Target, the acyl carrier protein of Tsukamurella: MEESIREIVARHGRLTRAISEVAGGDDLYSLGLTSHAAVNVMLAIEDRFAIEFPDSDMSKNTFGTMDSIVATVHRLAG

Starting antibody Fv: VH: QVQLVQSGAEVKKPGASVKVSCKASGYTFTDYSIHWVRQAPGQRLEWMGWIDPGSGSTRYSQKFQDRVTITRDTSTTTAYMELSSLRSEDTAVYYCALAPNGIAPEILDIWGQGTMVTVSS VL: DIVMTQSPDSLAVSLGERATINCKSSQSLFFKYKNFNALAWYQQKPGQPPNLLIYWGSTRASGVPDRFSGSGSGTDFTLTISSLQAEDVAVYYCHQALDEPWTFGGGTKVEIK

The predicted pose of the binder on its target:
């Protein structure tokens, strides 16, 4: 699960650092993730895992770190 | 009532810094992101950056990234924008504005009254 | 950066007549997610902050009179004031919220003829 999400973030996140150098608690916004890129990451996750993010999970906080993305997807895929 | 009240007007010399405050009330502080937008006299509005009050995460316009710092204090429900190395072209009204906390396209719904910053030698 | 170009720069309209303001973006503002346009319109009176009128291209903000309407899609957008009132004298700005940096148009000043 996490490896697939990291691949998606690498592809869509437009980060300034290679995903292999991103720790789970690193602030993705400071690494280049824009709100627009976060939506693209979300849509790619929805497609890959056959899930749908509710509005309450479409927050800036959800996409702020790899740990928060993975935890949210784990809960939704359930 | 959702309300943003900003600190008063400031006069600065070139090279100084300014820190403008934006006191939020009437809503749960972490439910909205806070954006800073400025307007030089007779000019269009210019977006400077945002802060997510929950996490403290920020993004800055590339134009300002080396000179602007946006912070918040959750205990006083106040956001701050500090602009350093001021130049005369930084003379503007500085606004804070609220957008619903989210990653979808953001709508600046509620605005503060504005803070005039004048930079003159 | 997405460039927002408004026309005209100023507009004089008789009371009760229609005012039309155009906004063009340098790239499409259509946002495939939820099928809306990431465009807003603001009204600004002298000495006041901007006031949201229209968001998502055509949705009227709460409390905004019915005479204000937004239309268009993609790169071409229009704000229409169907029957101009004295209190509508202001500068109007379009604003794109699709991608950073979020940018504003140059403004259109609306005056009573």
């Amino acid at each position: 699960m996490e490896e697939s999400i990291r691949e998606i973030v690498a592809r869509h996140g437009r980060l300034t650092r290679a995903i292999s150098e991103v720790a789970g608690g690193d602030d993705l916004y400071s690494l280049g993730l824009t709100s627009h890129a976060a939506v693209n990451v979300m849509l790619a996750i929805e497609d890959r895992f056959a899930i749908e993010f509710p509005d309450s999970d479409m927050s800036k906080n959800t996409f702020g770190t790899m740990d928060s993305i993975v935890a949210t997807v784990h809960r939704l895929a359930g | 009532q959702v309300q943003l009240v900003q600190s008063g007007a400031e006069v600065k010399k070139p090279g100084a810094s300014v820190k403008v405050s934006c006191k939020a009330s009437g809503y749960t502080f972490t439910d909205y992101s806070i954006h800073w937008v400025r307007q030089a006299p007779g000019q269009r509005l210019e977006w400077m950056g945002w802060i997510d009050p929950g996490s403290g995460s920020t993004r800055y316009s590339q134009k300002f990234q080396d000179r602007v710092t946006i912070t918040r204090d959750t205990s006083t429900t106040t956001a701050y924008m500090e602009l350093s190395s001021l130049r005369s072209e930084d003379t503007a009204v500085y606004y804070c504005a609220l957008a619903p906390n989210g990653i979808a396209p953001e709508i600046l719904d509620i605005w503060g009254q504005g803070t005039m910053v004048t930079v003159s030698s | 950066d997405i460039v927002m170009t408004q026309s005209p720069d100023s507009l004089a309209v008789s009371l009760g007549e229609r005012a039309t303001i155009n906004c063009k973006s340098s790239q499409s503002l259509f946002f495939k997610y939820k099928n809306f346009n990431a465009l807003a319109w603001y009204q600004q009176k002298p000495g006041q902050p901007p006031n949201l009128l229209i968001y998502w291209g055509s949705t009227r903000a709460s409390g905004v009179p019915d005479r204000f309407s937004g239309s268009g899609s993609g790169t071409d957008f229009t704000l229409t004031i169907s029957s101009l009132q004295a209190e509508d004298v202001a500068v109007y700005y379009c604003h794109q919220a699709l991608d950073e940096p979020w940018t504003f148009g140059g403004g259109t000043k609306v005056e009573i003829k």

The site was a mostly helical face of the target with a hydrophobic patch formed by A38, V39, M42, L43, M58 and F63. Around the patch lay the target's polar T34, S35 and H36, along with D27, Y29, D55 and K60. All structures and outcomes here were computed, so experiments might show different effects on binding. Residues are numbered sequentially along each chain, not by an antibody scheme.

In the starting design, heavy I103 and light Y33 covered the hydrophobic patch. Target K60 lay against heavy S33, W50 and D52 and formed a salt bridge with heavy E106, while light L98, D99 and E100 sat over target T34 and H36. This design was the first template, the running best on which each trial was built and against which it was judged.

In trial 1, the light K34->R variant, set against the template, was predicted to be an equivalent binder. The lysine, in CDR-L1, formed a salt bridge with target D55, and arginine did the same. Either positive side chain seemed adequate, and the lysine stayed.

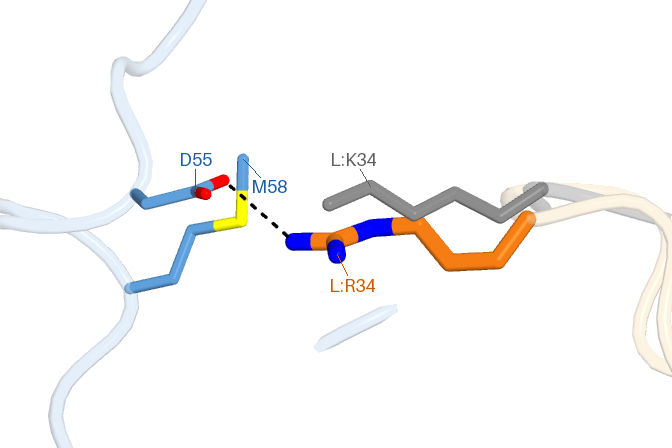
Light K34->R, with the old side chain in gray, the new one in orange, and target D55 and M58 in blue. Here and below, any dashes link polar atoms that lie close in one sampled model; some don't hold up in repeat predictions, and the text doesn't count them.

In trial 2, adding light W102->F was expected to make binding tighter. Neither aromatic residue at this CDR-L3 position held a steady contact with the target. Elsewhere, heavy S57 came to rest against target Y29, and the backbone of heavy I103 gained a hydrogen bond to target S35. The smaller ring may have let neighbouring loops settle differently, though no direct contact explained the gain. The variant became the template.

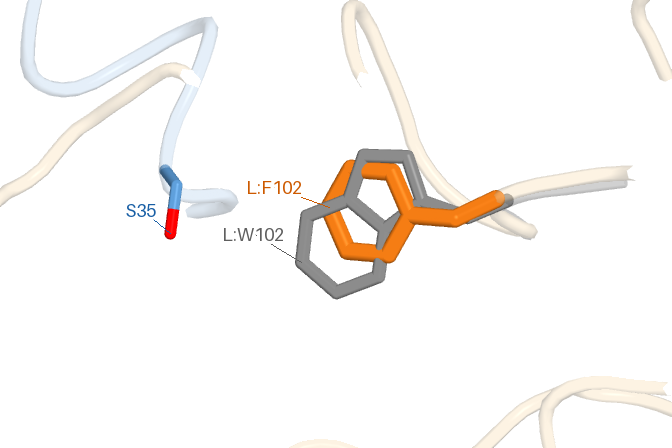
Light W102->F, shown with target S35.

In trial 3, light K34->R was tried on the new template, and the computed affinity held steady. Arginine kept the salt bridge to target D55 and also reached target M58, while heavy I103 lost its contact with target M42. The exchange brought no apparent advantage and was not kept.

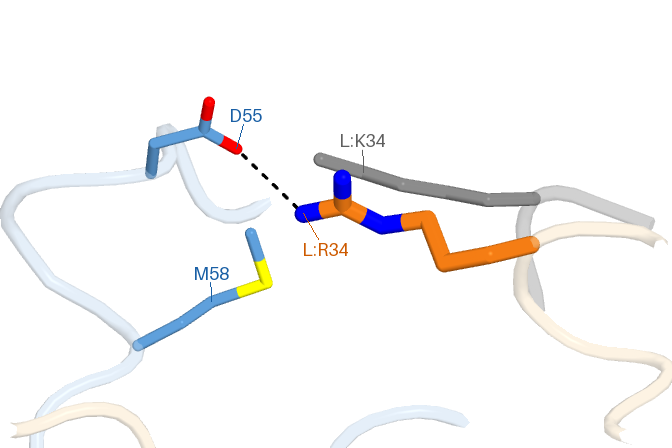
Light K34->R, shown with target D55 and M58.

In trial 4, predicted affinity for the light Y33->H variant stayed about the same. Histidine lay against target M42, L43 and M58, just as this CDR-L1 tyrosine had. A smaller flat ring apparently covered these nonpolar side chains well enough, with no need for the tyrosine hydroxyl. The template was unchanged.

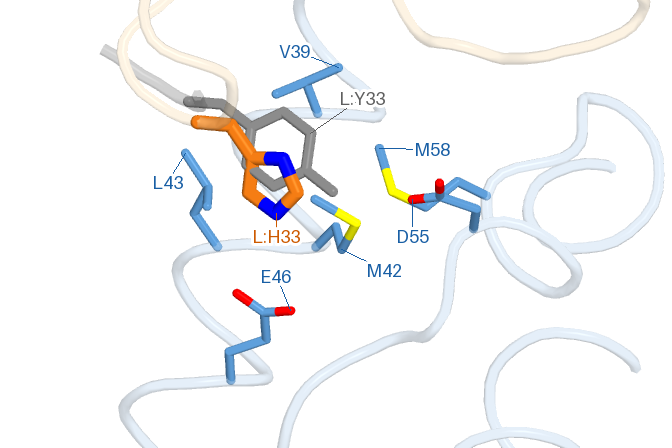
Light Y33->H, shown with target residues including M42, L43 and M58.

In trial 5, the heavy W50->D variant was modelled as a far weaker binder than the template. The CDR-H2 tryptophan had rested against target Y29 and K60, and without it the complex could not be placed reliably. Aspartate might seem a natural partner for lysine, but it offers none of the broad surface that an indole presents to a tyrosine ring or a lysine's methylenes. That loss was the likely cause, and tryptophan was retained.

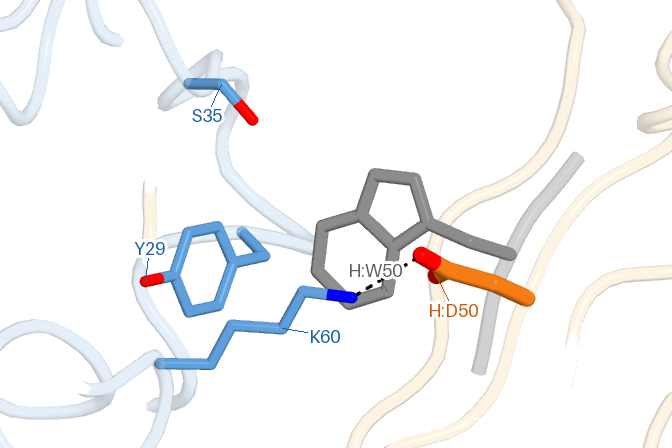
Heavy W50->D, shown with target Y29, S35 and K60.

In trial 6, introducing heavy R59->K was predicted to tighten binding. The CDR-H2 arginine had hydrogen-bonded to the backbone of target Y29 and touched target Y29 and G32. Lysine gave up that packing but bonded to the backbones of target Y29 and L33, suggesting that its compact ammonium group fitted the carbonyls there better. Light D99 also gained hydrogen bonds to target T34 and the backbone of target S35 and H36, although heavy S57 left target Y29 and heavy E106 lost its bond to target S35. The substitution was carried forward.

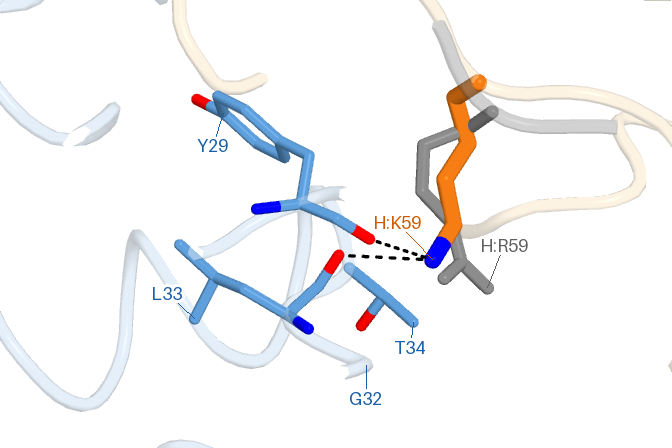
Heavy R59->K, shown with target Y29, G32, L33 and T34.

In trial 7, modelled affinity declined for the light Y33->E variant. Where tyrosine had spanned target M42, L43 and M58, glutamate touched only L43. Taken with the tolerated histidine, this suggested that the patch accepted a polar ring more readily than a flexible, charged side chain. Tyrosine stayed.

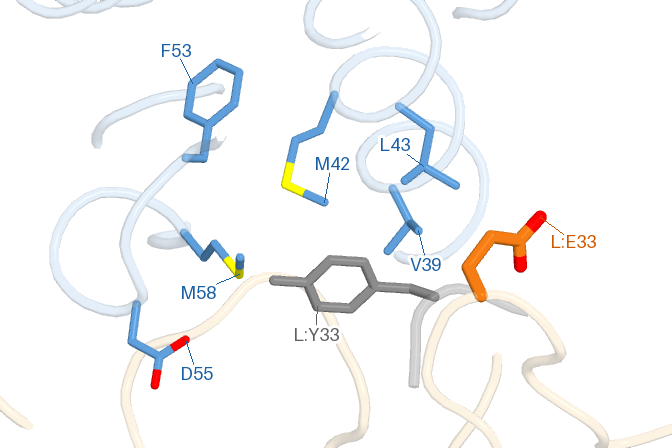
Light Y33->E, shown with target residues including M42, L43, D55 and M58.

In trial 8, predicted affinity for the heavy S33->R variant went down sharply. The small CDR-H1 serine had sat against target K60. Arginine still touched that lysine but brought a positive charge close to it, and heavy D52 lost its own contact with it. Repulsion and crowding were both plausible causes, and the substitution was dropped.

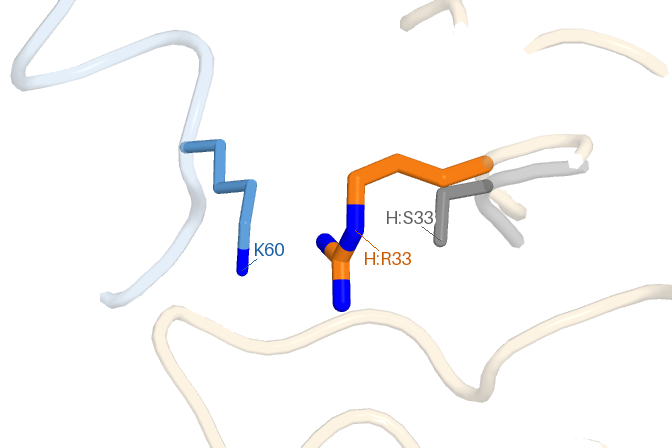
Heavy S33->R, shown with target K60.

In trial 9, the heavy D31->S + heavy G102->T + heavy P105->A variant was computed to be a stronger binder than the template. In CDR-H3, the glycine's backbone hydrogen bond to target K60 gave way to a bond from threonine to the backbone of target M58. Heavy positions 31, in CDR-H1, and 105, in CDR-H3, had no lasting target contact before or after. Heavy N101 now leaned on target K60, and heavy E106 recovered its bond to target S35. The new hydroxyl or the removal of proline may have reshaped the loop, but no substitution was tested alone. All three entered the template.

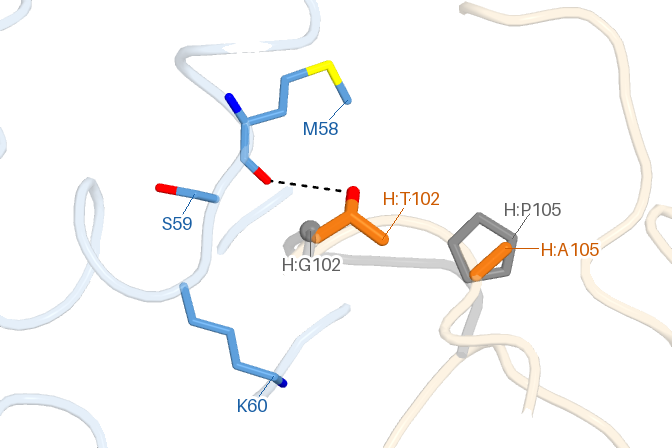
Heavy G102->T + heavy P105->A, shown with target M58, S59 and K60.

In trial 10, adding heavy S57->L + heavy K59->I + heavy I103->S was expected to weaken binding. In CDR-H2, leucine replaced a hydrogen bond to target D27 with packing against target D27 and Y29. Isoleucine touched target Y29 but could not make the lysine's bonds to the target backbone. In CDR-H3, serine kept the main-chain bond to target M58 but lost the nonpolar contacts with target A38, V39, M58 and F63.

Heavy N101 also parted from target K60, and heavy E106 from target S35. New contacts of heavy S55 with target N61 and light Y33 with target V39 did not compensate. Polar and nonpolar side chains had probably been mismatched to their surroundings, though the cost could not be divided among them. The template was retained.

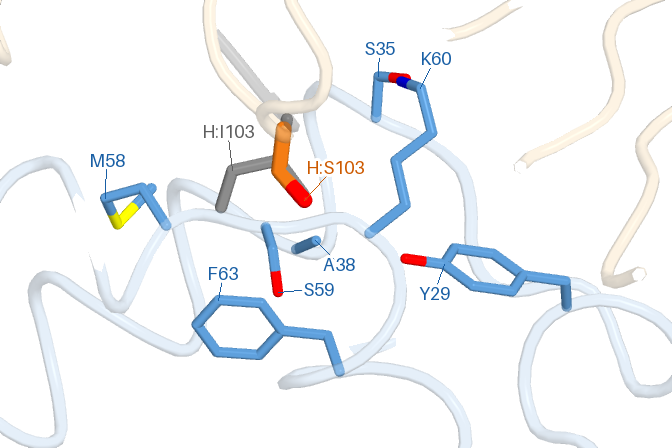
Heavy I103->S, shown with target residues including A38, M58 and F63.

In trial 11, computed affinity fell steeply for the light D99->L variant. The CDR-L3 aspartate had hydrogen-bonded to target T34 and the backbone of target S35 and H36, and had lain against H36. Leucine merely touched target T34. Heavy N101 also lost its packing on target K60, and heavy E106 its bond to target S35. Backbone NH groups at the start of a helix, as here, suit a carboxylate, which probably explained why a hydrocarbon was such a poor replacement. Aspartate stayed.

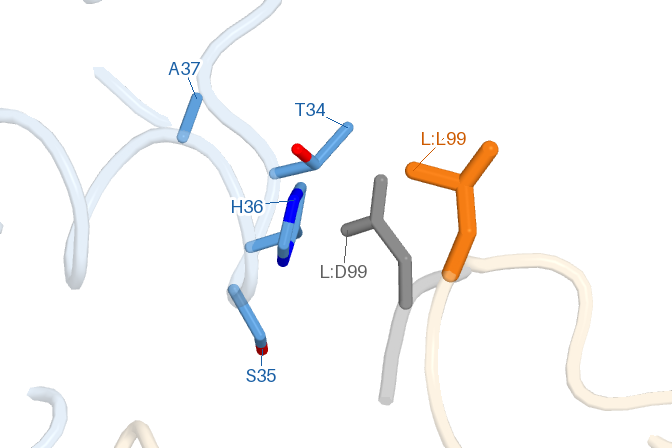
Light D99->L, shown with target T34, S35, H36 and A37.

In trial 12, predicted affinity for the light E100->N variant dropped a long way. This CDR-L3 glutamate had rested on target T34 and S35 and bonded to the side chain and backbone of S35. Asparagine, shorter and neutral, kept only the backbone bond. Heavy N101 and E106 lost the same contacts as in the previous trial, while the heavy T102 backbone gained a bond to target K60. Reach, charge or both appeared to matter, and glutamate was kept.

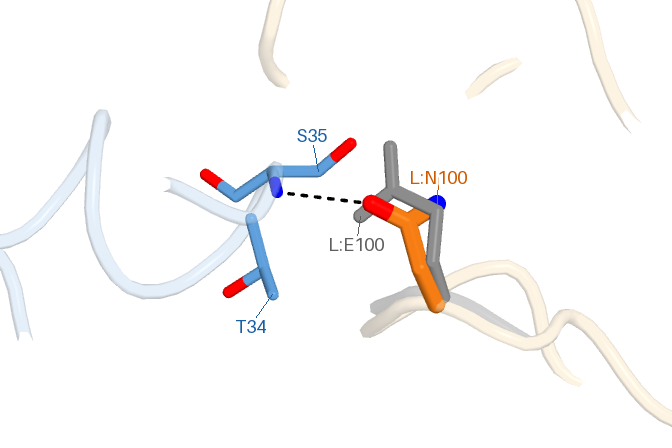
Light E100->N, shown with target T34 and S35.

In trial 13, the heavy N101->E + heavy I103->S + light Y33->F variant was predicted to bind far more weakly than the template. Heavy N101 had engaged target K60, heavy I103 had filled the hydrophobic patch, and light Y33 had covered target M42 and L43. No dependable structure emerged, so the new contacts could not be read. Losing the isoleucine was a reasonable suspect, as in trial 10, but its effect was not isolated. None of the substitutions was kept.

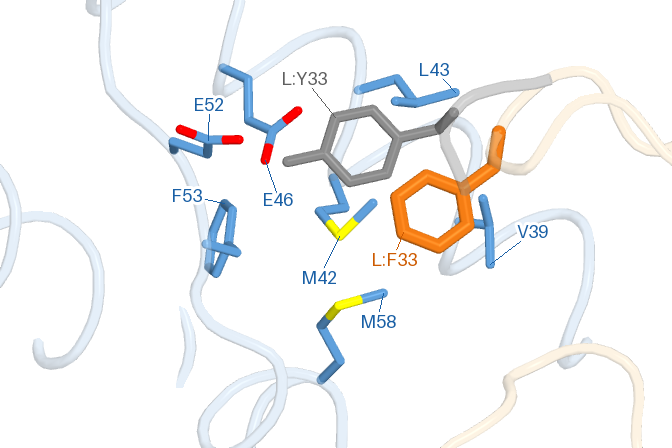
Light Y33->F, shown with target residues including V39, M42, L43 and M58.

In trial 14, introducing light E100->M was expected to make binding much weaker. The glutamate had been hydrogen-bonded to target S35, whereas the methionine variant gave no trustworthy arrangement of the complex. Methionine has similar reach without a carboxylate, so the results with asparagine and methionine implied that neither polarity nor length sufficed alone. The template stood.

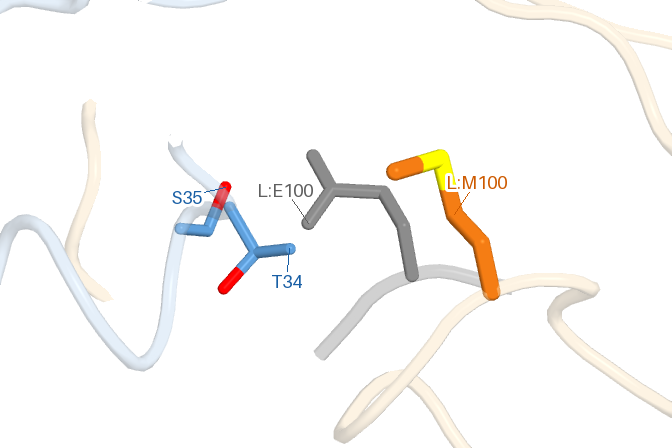
Light E100->M, shown with target T34 and S35.

In trial 15, modelled affinity declined greatly for the heavy S33->P + heavy W50->Y + light Y33->I variant. Proline still touched target K60. The new tyrosine touched and hydrogen-bonded to that lysine but lacked the tryptophan's contact with target Y29, and isoleucine kept target L43 while losing M42. Heavy K59 also lost its bond to the target Y29 backbone. Heavy N101 traded packing on target K60 for a bond to target N61, and heavy I103 and E106 moved against target K60. The looser hold on target Y29 may have outweighed these gains, although proline could also have strained CDR-H1. The set was discarded.

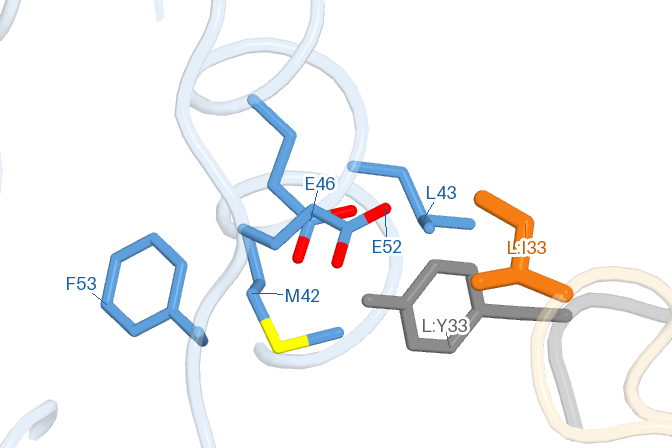
Light Y33->I, shown with target M42, L43, E46, E52 and F53.

In trial 16, predicted affinity for the heavy N101->E + heavy T102->G + light Y33->P variant went down. Glutamate preserved the asparagine's contacts with target K60 and added target S59. Glycine exchanged the threonine's bond to the target M58 backbone for a main-chain bond to target K60. Proline touched target V39, M42 and M58 but not L43. Heavy I103 reached target S59 and heavy A104 reached target S35, while heavy S33 left target K60 and heavy E106 lost its bond to target S35. These mixed changes pointed to no single cause, and the template was kept.

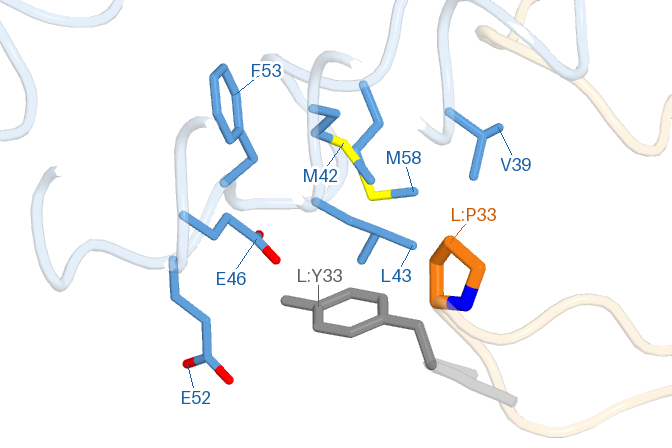
Light Y33->P, shown with target residues including V39, M42, L43 and M58.

In trial 17, computed affinity held steady for the heavy A104->Y variant. The CDR-H3 alanine had only grazed target V39 and M58, and tyrosine settled against M58. Heavy T102 gained a backbone bond to target K60 as heavy N101 lost its bond to that residue. There seemed to be room for a ring but little reward for it, and alanine stayed.

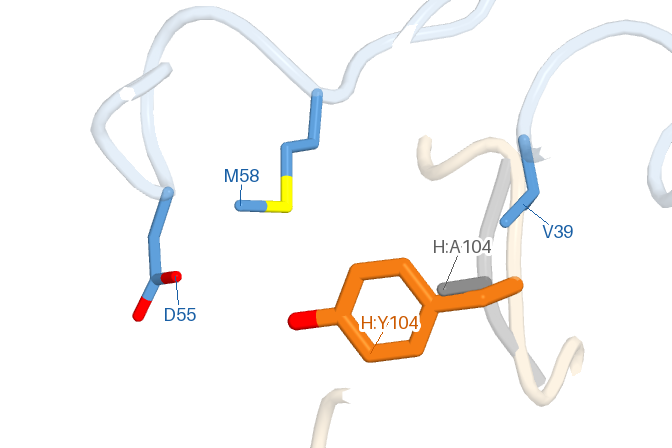
Heavy A104->Y, shown with target V39, D55 and M58.

The best design was the template from trial 9, carrying heavy D31->S + heavy R59->K + heavy G102->T + heavy P105->A + light W102->F. It was predicted to bind far better than the starting design, and its interface was modelled with confidence.

Final design: VH: QVQLVQSGAEVKKPGASVKVSCKASGYTFTSYSIHWVRQAPGQRLEWMGWIDPGSGSTKYSQKFQDRVTITRDTSTTTAYMELSSLRSEDTAVYYCALAPNTIAAEILDIWGQGTMVTVSS VL: DIVMTQSPDSLAVSLGERATINCKSSQSLFFKYKNFNALAWYQQKPGQPPNLLIYWGSTRASGVPDRFSGSGSGTDFTLTISSLQAEDVAVYYCHQALDEPFTFGGGTKVEIK

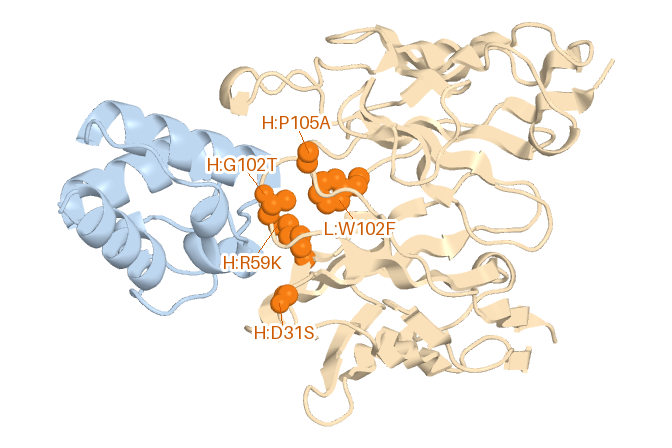
The whole final complex, with the target in pale blue, the binder in pale orange, and side chains that differ from the start as orange spheres.

Overall, the predictions favored carboxylates at light D99 and E100, facing the start of the target helix around T34, S35 and H36. Around target K60 they favored a small residue at heavy 33 and the broad ring of heavy W50, with heavy E106 supplying a salt bridge. Lysine was preferred to arginine at heavy 59, against the backbone of target Y29 and L33. The hydrophobic patch was served by a ring at light 33, either tyrosine or histidine, and by heavy I103 beside T102, although the evidence for these heavy positions came only from combined substitutions. Phenylalanine at light 102 helped without steadily touching the target, while light 34 accepted arginine and heavy 104 accepted tyrosine.

The predictions argued against putting a bulky positive residue beside target K60, neutralising either CDR-L3 carboxylate, or replacing the rings at heavy 50 and light 33 with acids.